Fitting an antibody to the HARP domain of SMARCAL1

A surface that mixes charged and oily groups poses an awkward chemical problem: a binder has to cover the nonpolar parts without stripping water from charges it cannot pair. This site on the HARP domain of rat SMARCAL1 (SWI/SNF-related matrix-associated actin-dependent regulator of chromatin subfamily A-like protein 1) was such a surface, with hydrophobic side chains set among arginines, lysines and aspartates.

Target sequence: KASCLRGMCLRTGDRFRVKIGYNKELIEVFKSLPSRRYDSFTKTWDFSMSDYRALMKAVERLSTVSLQPLE

Starting antibody Fv: VH: QVQLVQSGAEVKKPGSSVKVSCKASGGTLYEYAVHWVRQAPGQGLEWMGEILREMDYDDYNQRFKGRVTITADESTSTAYMELSSLRSEDTAVYYCARLSYLKRDELQLIWGQGTLVTVSS VL: DIVMTQTPLSLSVTPGQPASISCRSSQSLLGPEDEYLLHWYLQKPGQSPQLLIYEASNRFSGVPDRFSGSGSGTDFTLKISRVEAEDVGVYYCMQRVEIPYTFGQGTKLEIK

All structures and outcomes here were computed, and none came from an experiment. Antibody residues carry H: for the heavy chain or L: for the light, numbered sequentially along each chain, while target residues have no prefix. Each design was built on the current lead, initially the starting antibody, and compared with it.

The first design combined H:Glu31Trp with L:Pro32Ile and left predicted binding about the same. In CDR-L1, the proline had rested against Tyr38 and Trp45, with a backbone hydrogen bond to Lys31; isoleucine lay against Asp46 instead. In CDR-H1, the glutamate had grazed Arg17, whereas tryptophan made a backbone hydrogen bond to Lys43. The whole antibody sat differently, so this said little about either position alone. Neither substitution was kept.

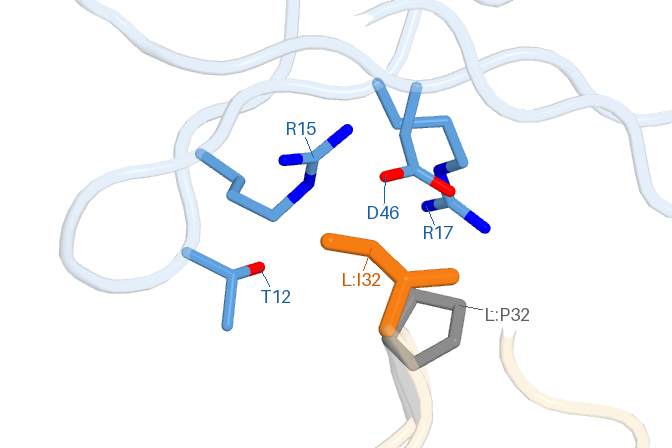
L:Pro32Ile, with the old binder laid onto the new pose, showing the old side chain in gray, the new in orange, and target Thr12, Arg15, Arg17 and Asp46 in blue. These views use one predicted model apiece and draw its polar contacts as dashes; some don't hold up in repeat predictions, and the text doesn't count them.

H:Leu99Val with L:Arg96Met produced a large predicted gain and became the current lead. These positions, in CDR-H3 and CDR-L3, touched the target's loop residue Phe41 both before and after. Methionine gave up the arginine's hydrogen bonds to the backbone of Ser40 and Phe41 but kept a backbone hydrogen bond to Lys43. Elsewhere, H:Ala33 met Thr42, and H:Ser100 and H:Tyr101 formed hydrogen bonds to Asp39. Smaller, uncharged neighbors around the phenyl ring may have let the loop settle closer, though neither substitution could be credited separately.

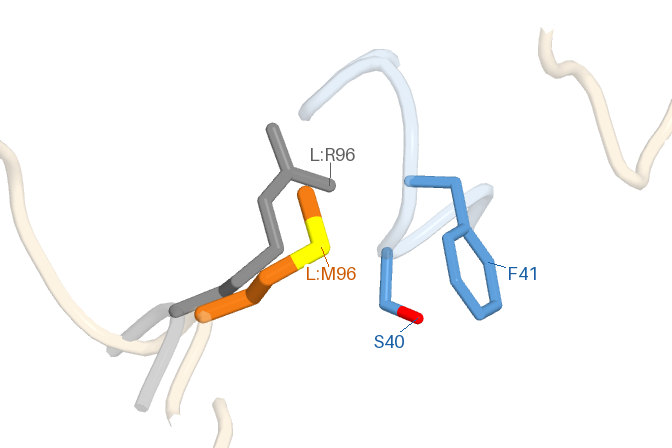
L:Arg96Met beside target Ser40 and Phe41.

Pairing L:Asp34Gly with L:Val97Tyr brought a large predicted loss, and both were dropped. Glycine lost the aspartate's faint contact with Lys31, while tyrosine made a backbone hydrogen bond to Lys43, which valine had only brushed. Across the interface, H:Glu54 came away from Leu10 and H:Met55 from Met8, although each found a new hydrogen bond. A looser CDR-L1 or a bulkier CDR-L3 might have disturbed that packing.

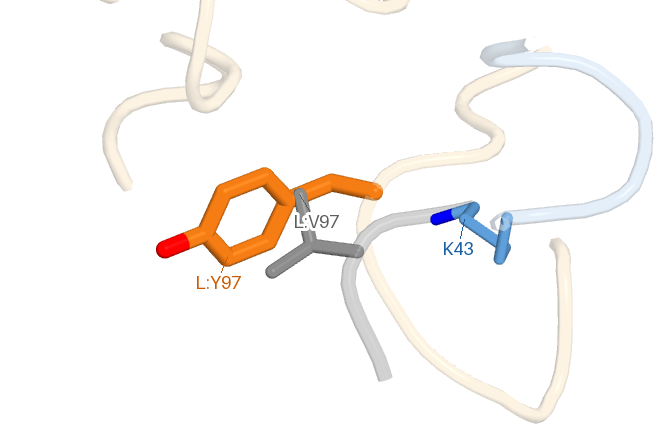
L:Val97Tyr with target Lys43.

H:Ala33Val made no appreciable difference to the prediction, so alanine stayed. Either side chain lay against Thr42 from CDR-H1. With valine, the hydrogen bond from H:Ser100 to Asp39 disappeared, as did a salt bridge from H:Asp105 to Arg37 and the contact of L:Pro32 with Ile27. The extra bulk seemed tolerable without being useful.

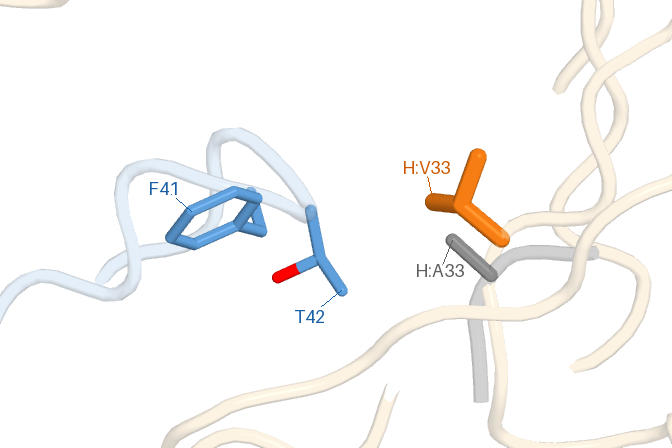
H:Ala33Val near target Phe41 and Thr42.

With H:Lys103Arg, predicted binding was essentially unchanged and the current lead stood. This CDR-H3 lysine had placed a positive charge near the positive Arg17, and arginine did likewise. Exchanging one cation for another presumably left any repulsion in place.

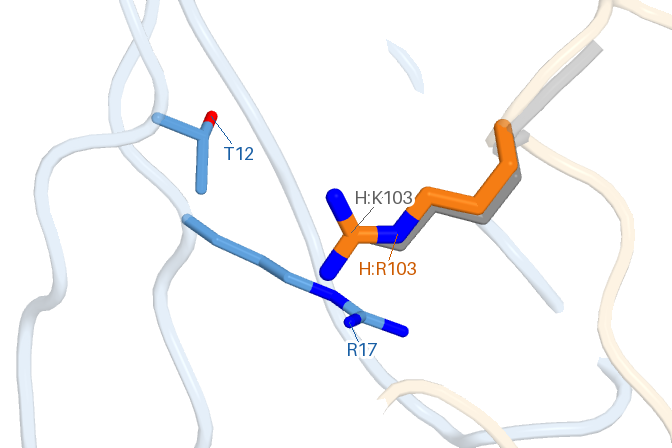
H:Lys103Arg with target Thr12 and Arg17.

The design carrying H:Glu54Val and L:Tyr101Gln suffered a large predicted loss and was set aside. In CDR-H2, valine preserved the glutamate's contact with Leu10 but could not replace its salt bridge to Arg17. In CDR-L3, glutamine scarcely reached Lys43, against which the tyrosine had lain. Hydrogen bonds from H:Ser100 and H:Leu102 to Asp39 went too. The missing charge pair, the missing aromatic surface or both could have been responsible.

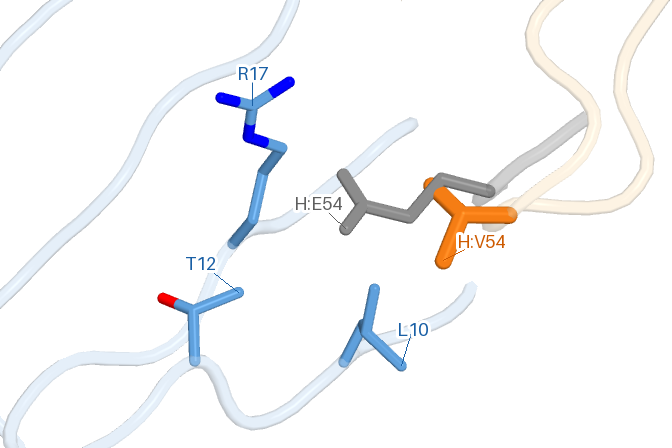
H:Glu54Val with target Leu10, Thr12 and Arg17.

H:Lys103Tyr together with L:Val97Leu came out level with the current lead in the prediction and was not adopted. Tyrosine replaced the like-charge encounter with packing against Arg17 and added a backbone hydrogen bond to Arg37. Leucine made one to Lys43, where valine had hardly touched. However, H:Glu54 lost its salt bridge to Arg17 and H:Met55 left Val18, so the new interactions may simply have offset the lost ones.

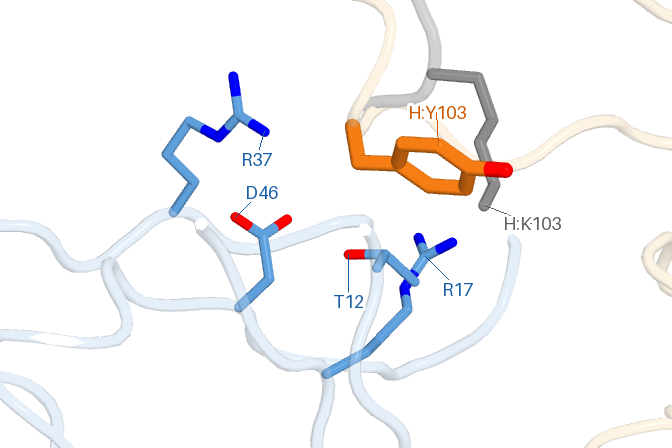
H:Lys103Tyr among target Thr12, Arg17, Arg37 and Asp46.

Two CDR-H3 substitutions, H:Ser100Leu and H:Leu107Phe, gave a predicted loss and were discarded. The serine hydroxyl had hydrogen bonded to Asp39; leucine, which has no side-chain donor, only skimmed Arg17, Asp39 and Thr42. Phenylalanine at H:107 contacted Phe41 as leucine had. Putting an oily group by a carboxylate was a plausible cost, but the same hydrogen bond had vanished harmlessly with H:Ala33Val, so added bulk at either position may also have mattered.

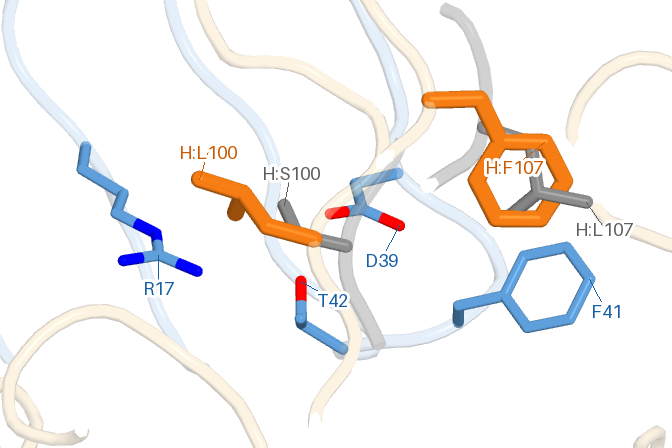
H:Ser100Leu and H:Leu107Phe with target Arg17, Asp39, Phe41 and Thr42.

On its own, H:Met55Ile caused a large predicted loss, and methionine was retained. From CDR-H2, it had stretched across the strand residues Met8, Leu10, Arg17, Val18 and Lys19. Isoleucine reached only Leu10 and Lys19, and the neighboring salt bridge from H:Glu54 to Arg17 broke. Both side chains are hydrophobic, so shape was the likely explanation: a long, flexible chain can follow a surface that a shorter one, branched next to the backbone, cannot.

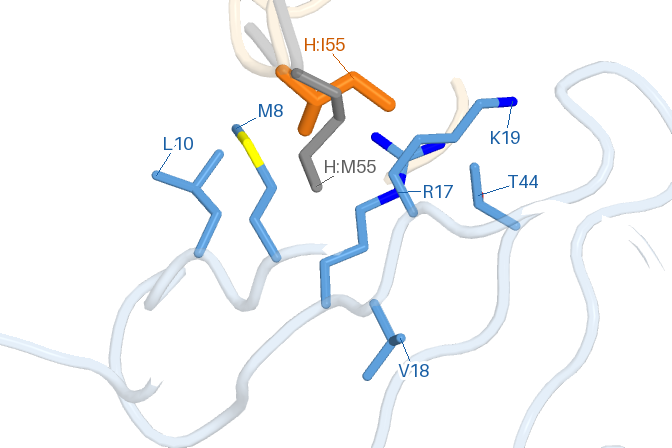
H:Met55Ile with target Met8, Leu10, Arg17, Val18, Lys19 and Thr44.

H:Glu31Ser yielded a slight predicted gain and was carried forward. Serine made the same backbone hydrogen bond to Arg17 that glutamate had made in the current lead. The contacts did not explain the improvement.

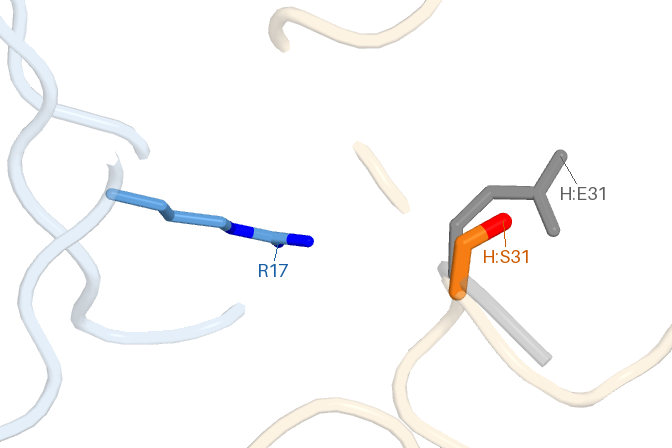
H:Glu31Ser beside target Arg17.

Next came H:Tyr101His, a slight predicted gain that also joined the current lead. Histidine kept this CDR-H3 position's backbone hydrogen bond to Asp39, while both it and H:Leu102 ceased to pack against that aspartate. A smaller, more polar ring may have suited the charged surroundings, although that was a tentative reading of a small effect.

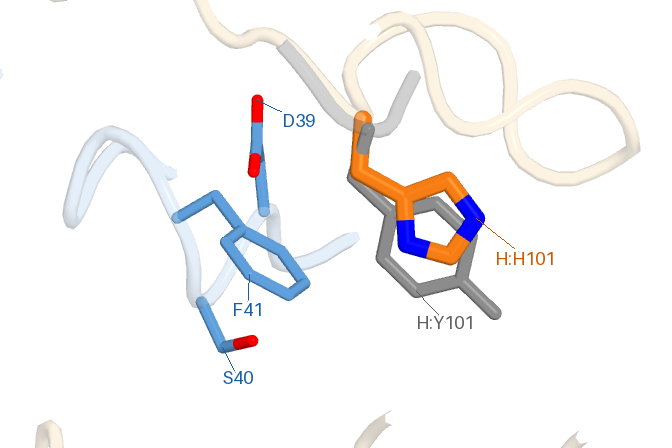
H:Tyr101His with target Asp39, Ser40 and Phe41.

L:Met96Ile was neutral in the prediction, and methionine remained. Isoleucine preserved both the contact with Phe41 and the backbone hydrogen bond to Lys43, though L:Tyr101 slipped off that lysine. The same exchange had been costly at H:55. Here, a hydrophobic neighbor for the ring appeared to suffice, whether straight or branched.

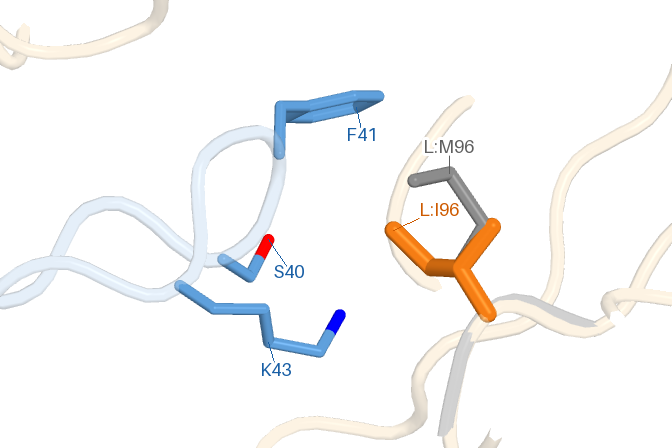
L:Met96Ile with target Ser40, Phe41 and Lys43.

Combining H:Arg104Gln with L:Tyr101Glu led to a predicted loss, so neither was taken up. The arginine had lain against Arg37, whereas glutamine found no lasting partner. Glutamate exchanged the tyrosine's packing against Lys43 for a salt bridge, and H:Lys103 ended up near the like charge of Arg37. An ion pair must repay the cost of shedding water, and this one may not have made up for the packing given away.

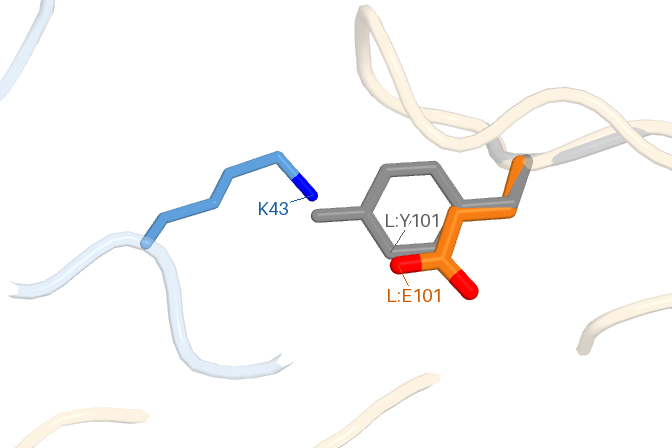
L:Tyr101Glu beside target Lys43.

H:His101Tyr plus L:Val97Leu resulted in a predicted loss, leaving the current lead in place. Tyrosine kept the backbone hydrogen bond to Asp39 and packed against it again, leucine turned a glancing contact with Lys43 into a backbone hydrogen bond, and H:Leu102 gained contacts along Arg37, Tyr38 and Asp39. These additions did not account for a loss. The direction agreed with the earlier slight preference for histidine, but the leucine's share could not be separated.

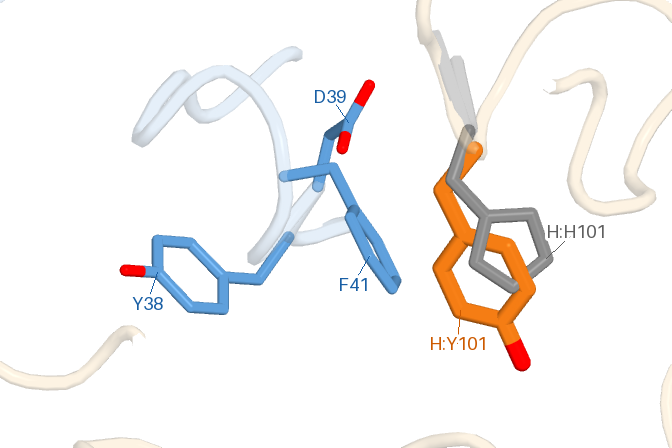
H:His101Tyr with target Tyr38, Asp39 and Phe41.

For H:Met55Gln with H:His101Ser, the outcome was a large predicted loss, and the pair was rejected. Glutamine stayed on Lys19 but left Met8, Leu10, Arg17 and Val18, instead touching Thr44 and hydrogen bonding to the backbone of Ile20. Serine preserved the histidine's backbone hydrogen bond to Asp39. Given the isoleucine result, uncovering the hydrophobic strand patch was the likelier cause, though serine could have contributed.

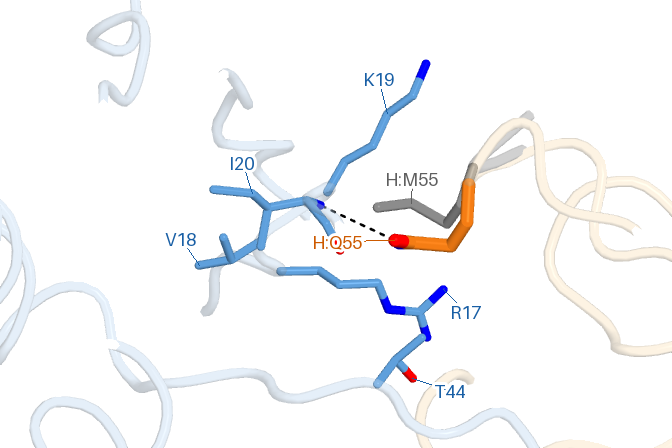
H:Met55Gln, with the old binder laid onto the new pose, among target Arg17, Val18, Lys19, Ile20 and Thr44.

H:Leu102Gly left predicted binding roughly where it was and was not kept. Leucine had leaned on Arg17 and Asp46 and made a backbone hydrogen bond to Asp39, while glycine held no consistent contact. Meanwhile H:His101 settled against Asp39 and L:Val97 gained a backbone hydrogen bond to Lys43, which perhaps compensated. A residue could evidently look well connected and still be dispensable in the model.

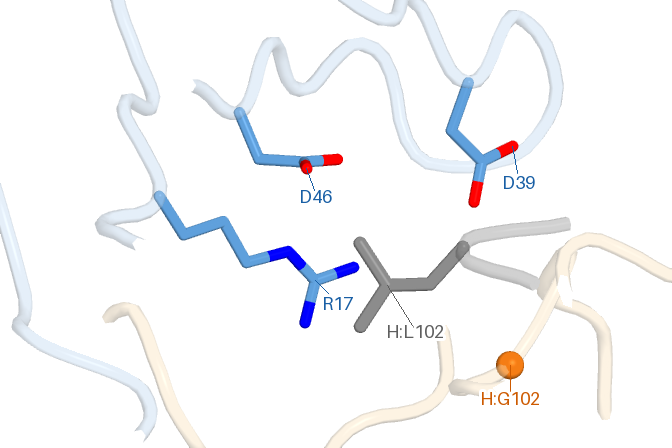
H:Leu102Gly with target Arg17, Asp39 and Asp46.

The best design overall carried H:Glu31Ser, H:Leu99Val, H:Tyr101His and L:Arg96Met. It showed a large predicted gain over the start, and its interface was modelled with confidence.

Final sequence: VH: QVQLVQSGAEVKKPGSSVKVSCKASGGTLYSYAVHWVRQAPGQGLEWMGEILREMDYDDYNQRFKGRVTITADESTSTAYMELSSLRSEDTAVYYCARVSHLKRDELQLIWGQGTLVTVSS VL: DIVMTQTPLSLSVTPGQPASISCRSSQSLLGPEDEYLLHWYLQKPGQSPQLLIYEASNRFSGVPDRFSGSGSGTDFTLKISRVEAEDVGVYYCMQMVEIPYTFGQGTKLEIK

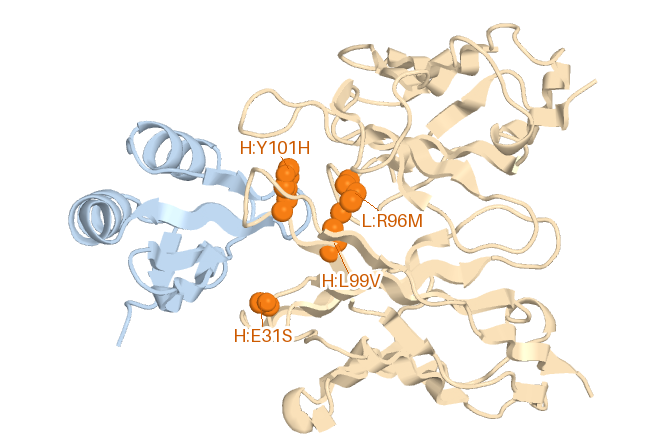
The whole final complex, with the target in pale blue, the antibody in pale orange and the side chains that differ from the start as orange spheres.

The predictions favored a binder that surrounded Phe41 with uncharged, largely hydrophobic side chains: valine at H:99 and methionine or isoleucine at L:96, alongside H:Leu107, L:His39 and L:Tyr54. On the strands, they favored a flexible methionine at H:55, the clearest preference shown by any single substitution, next to a glutamate at H:54 paired with Arg17. Near Asp39, modest polar residues fared best, with serine at H:100 and a slight edge for histidine at H:101. Serine had a similarly small edge at H:31. The light chain completed the interface, with L:Pro32 against Tyr38 and Trp45, L:Glu33 paired with Arg36, L:Glu55 bonded to Ser40 and L:Tyr101 along Lys43, though none of these was varied alone.

The predictions argued against branching at H:55. Less certainly, because the substitutions came in pairs, they also disfavored a polar residue there, extra bulk at H:100 and H:107, glycine at L:34 with tyrosine at L:97, and giving up the L:101 ring along with either H:Glu54 or H:Arg104. New hydrogen bonds and salt bridges were no guarantee of a predicted gain, least of all when packing on the strands was lost.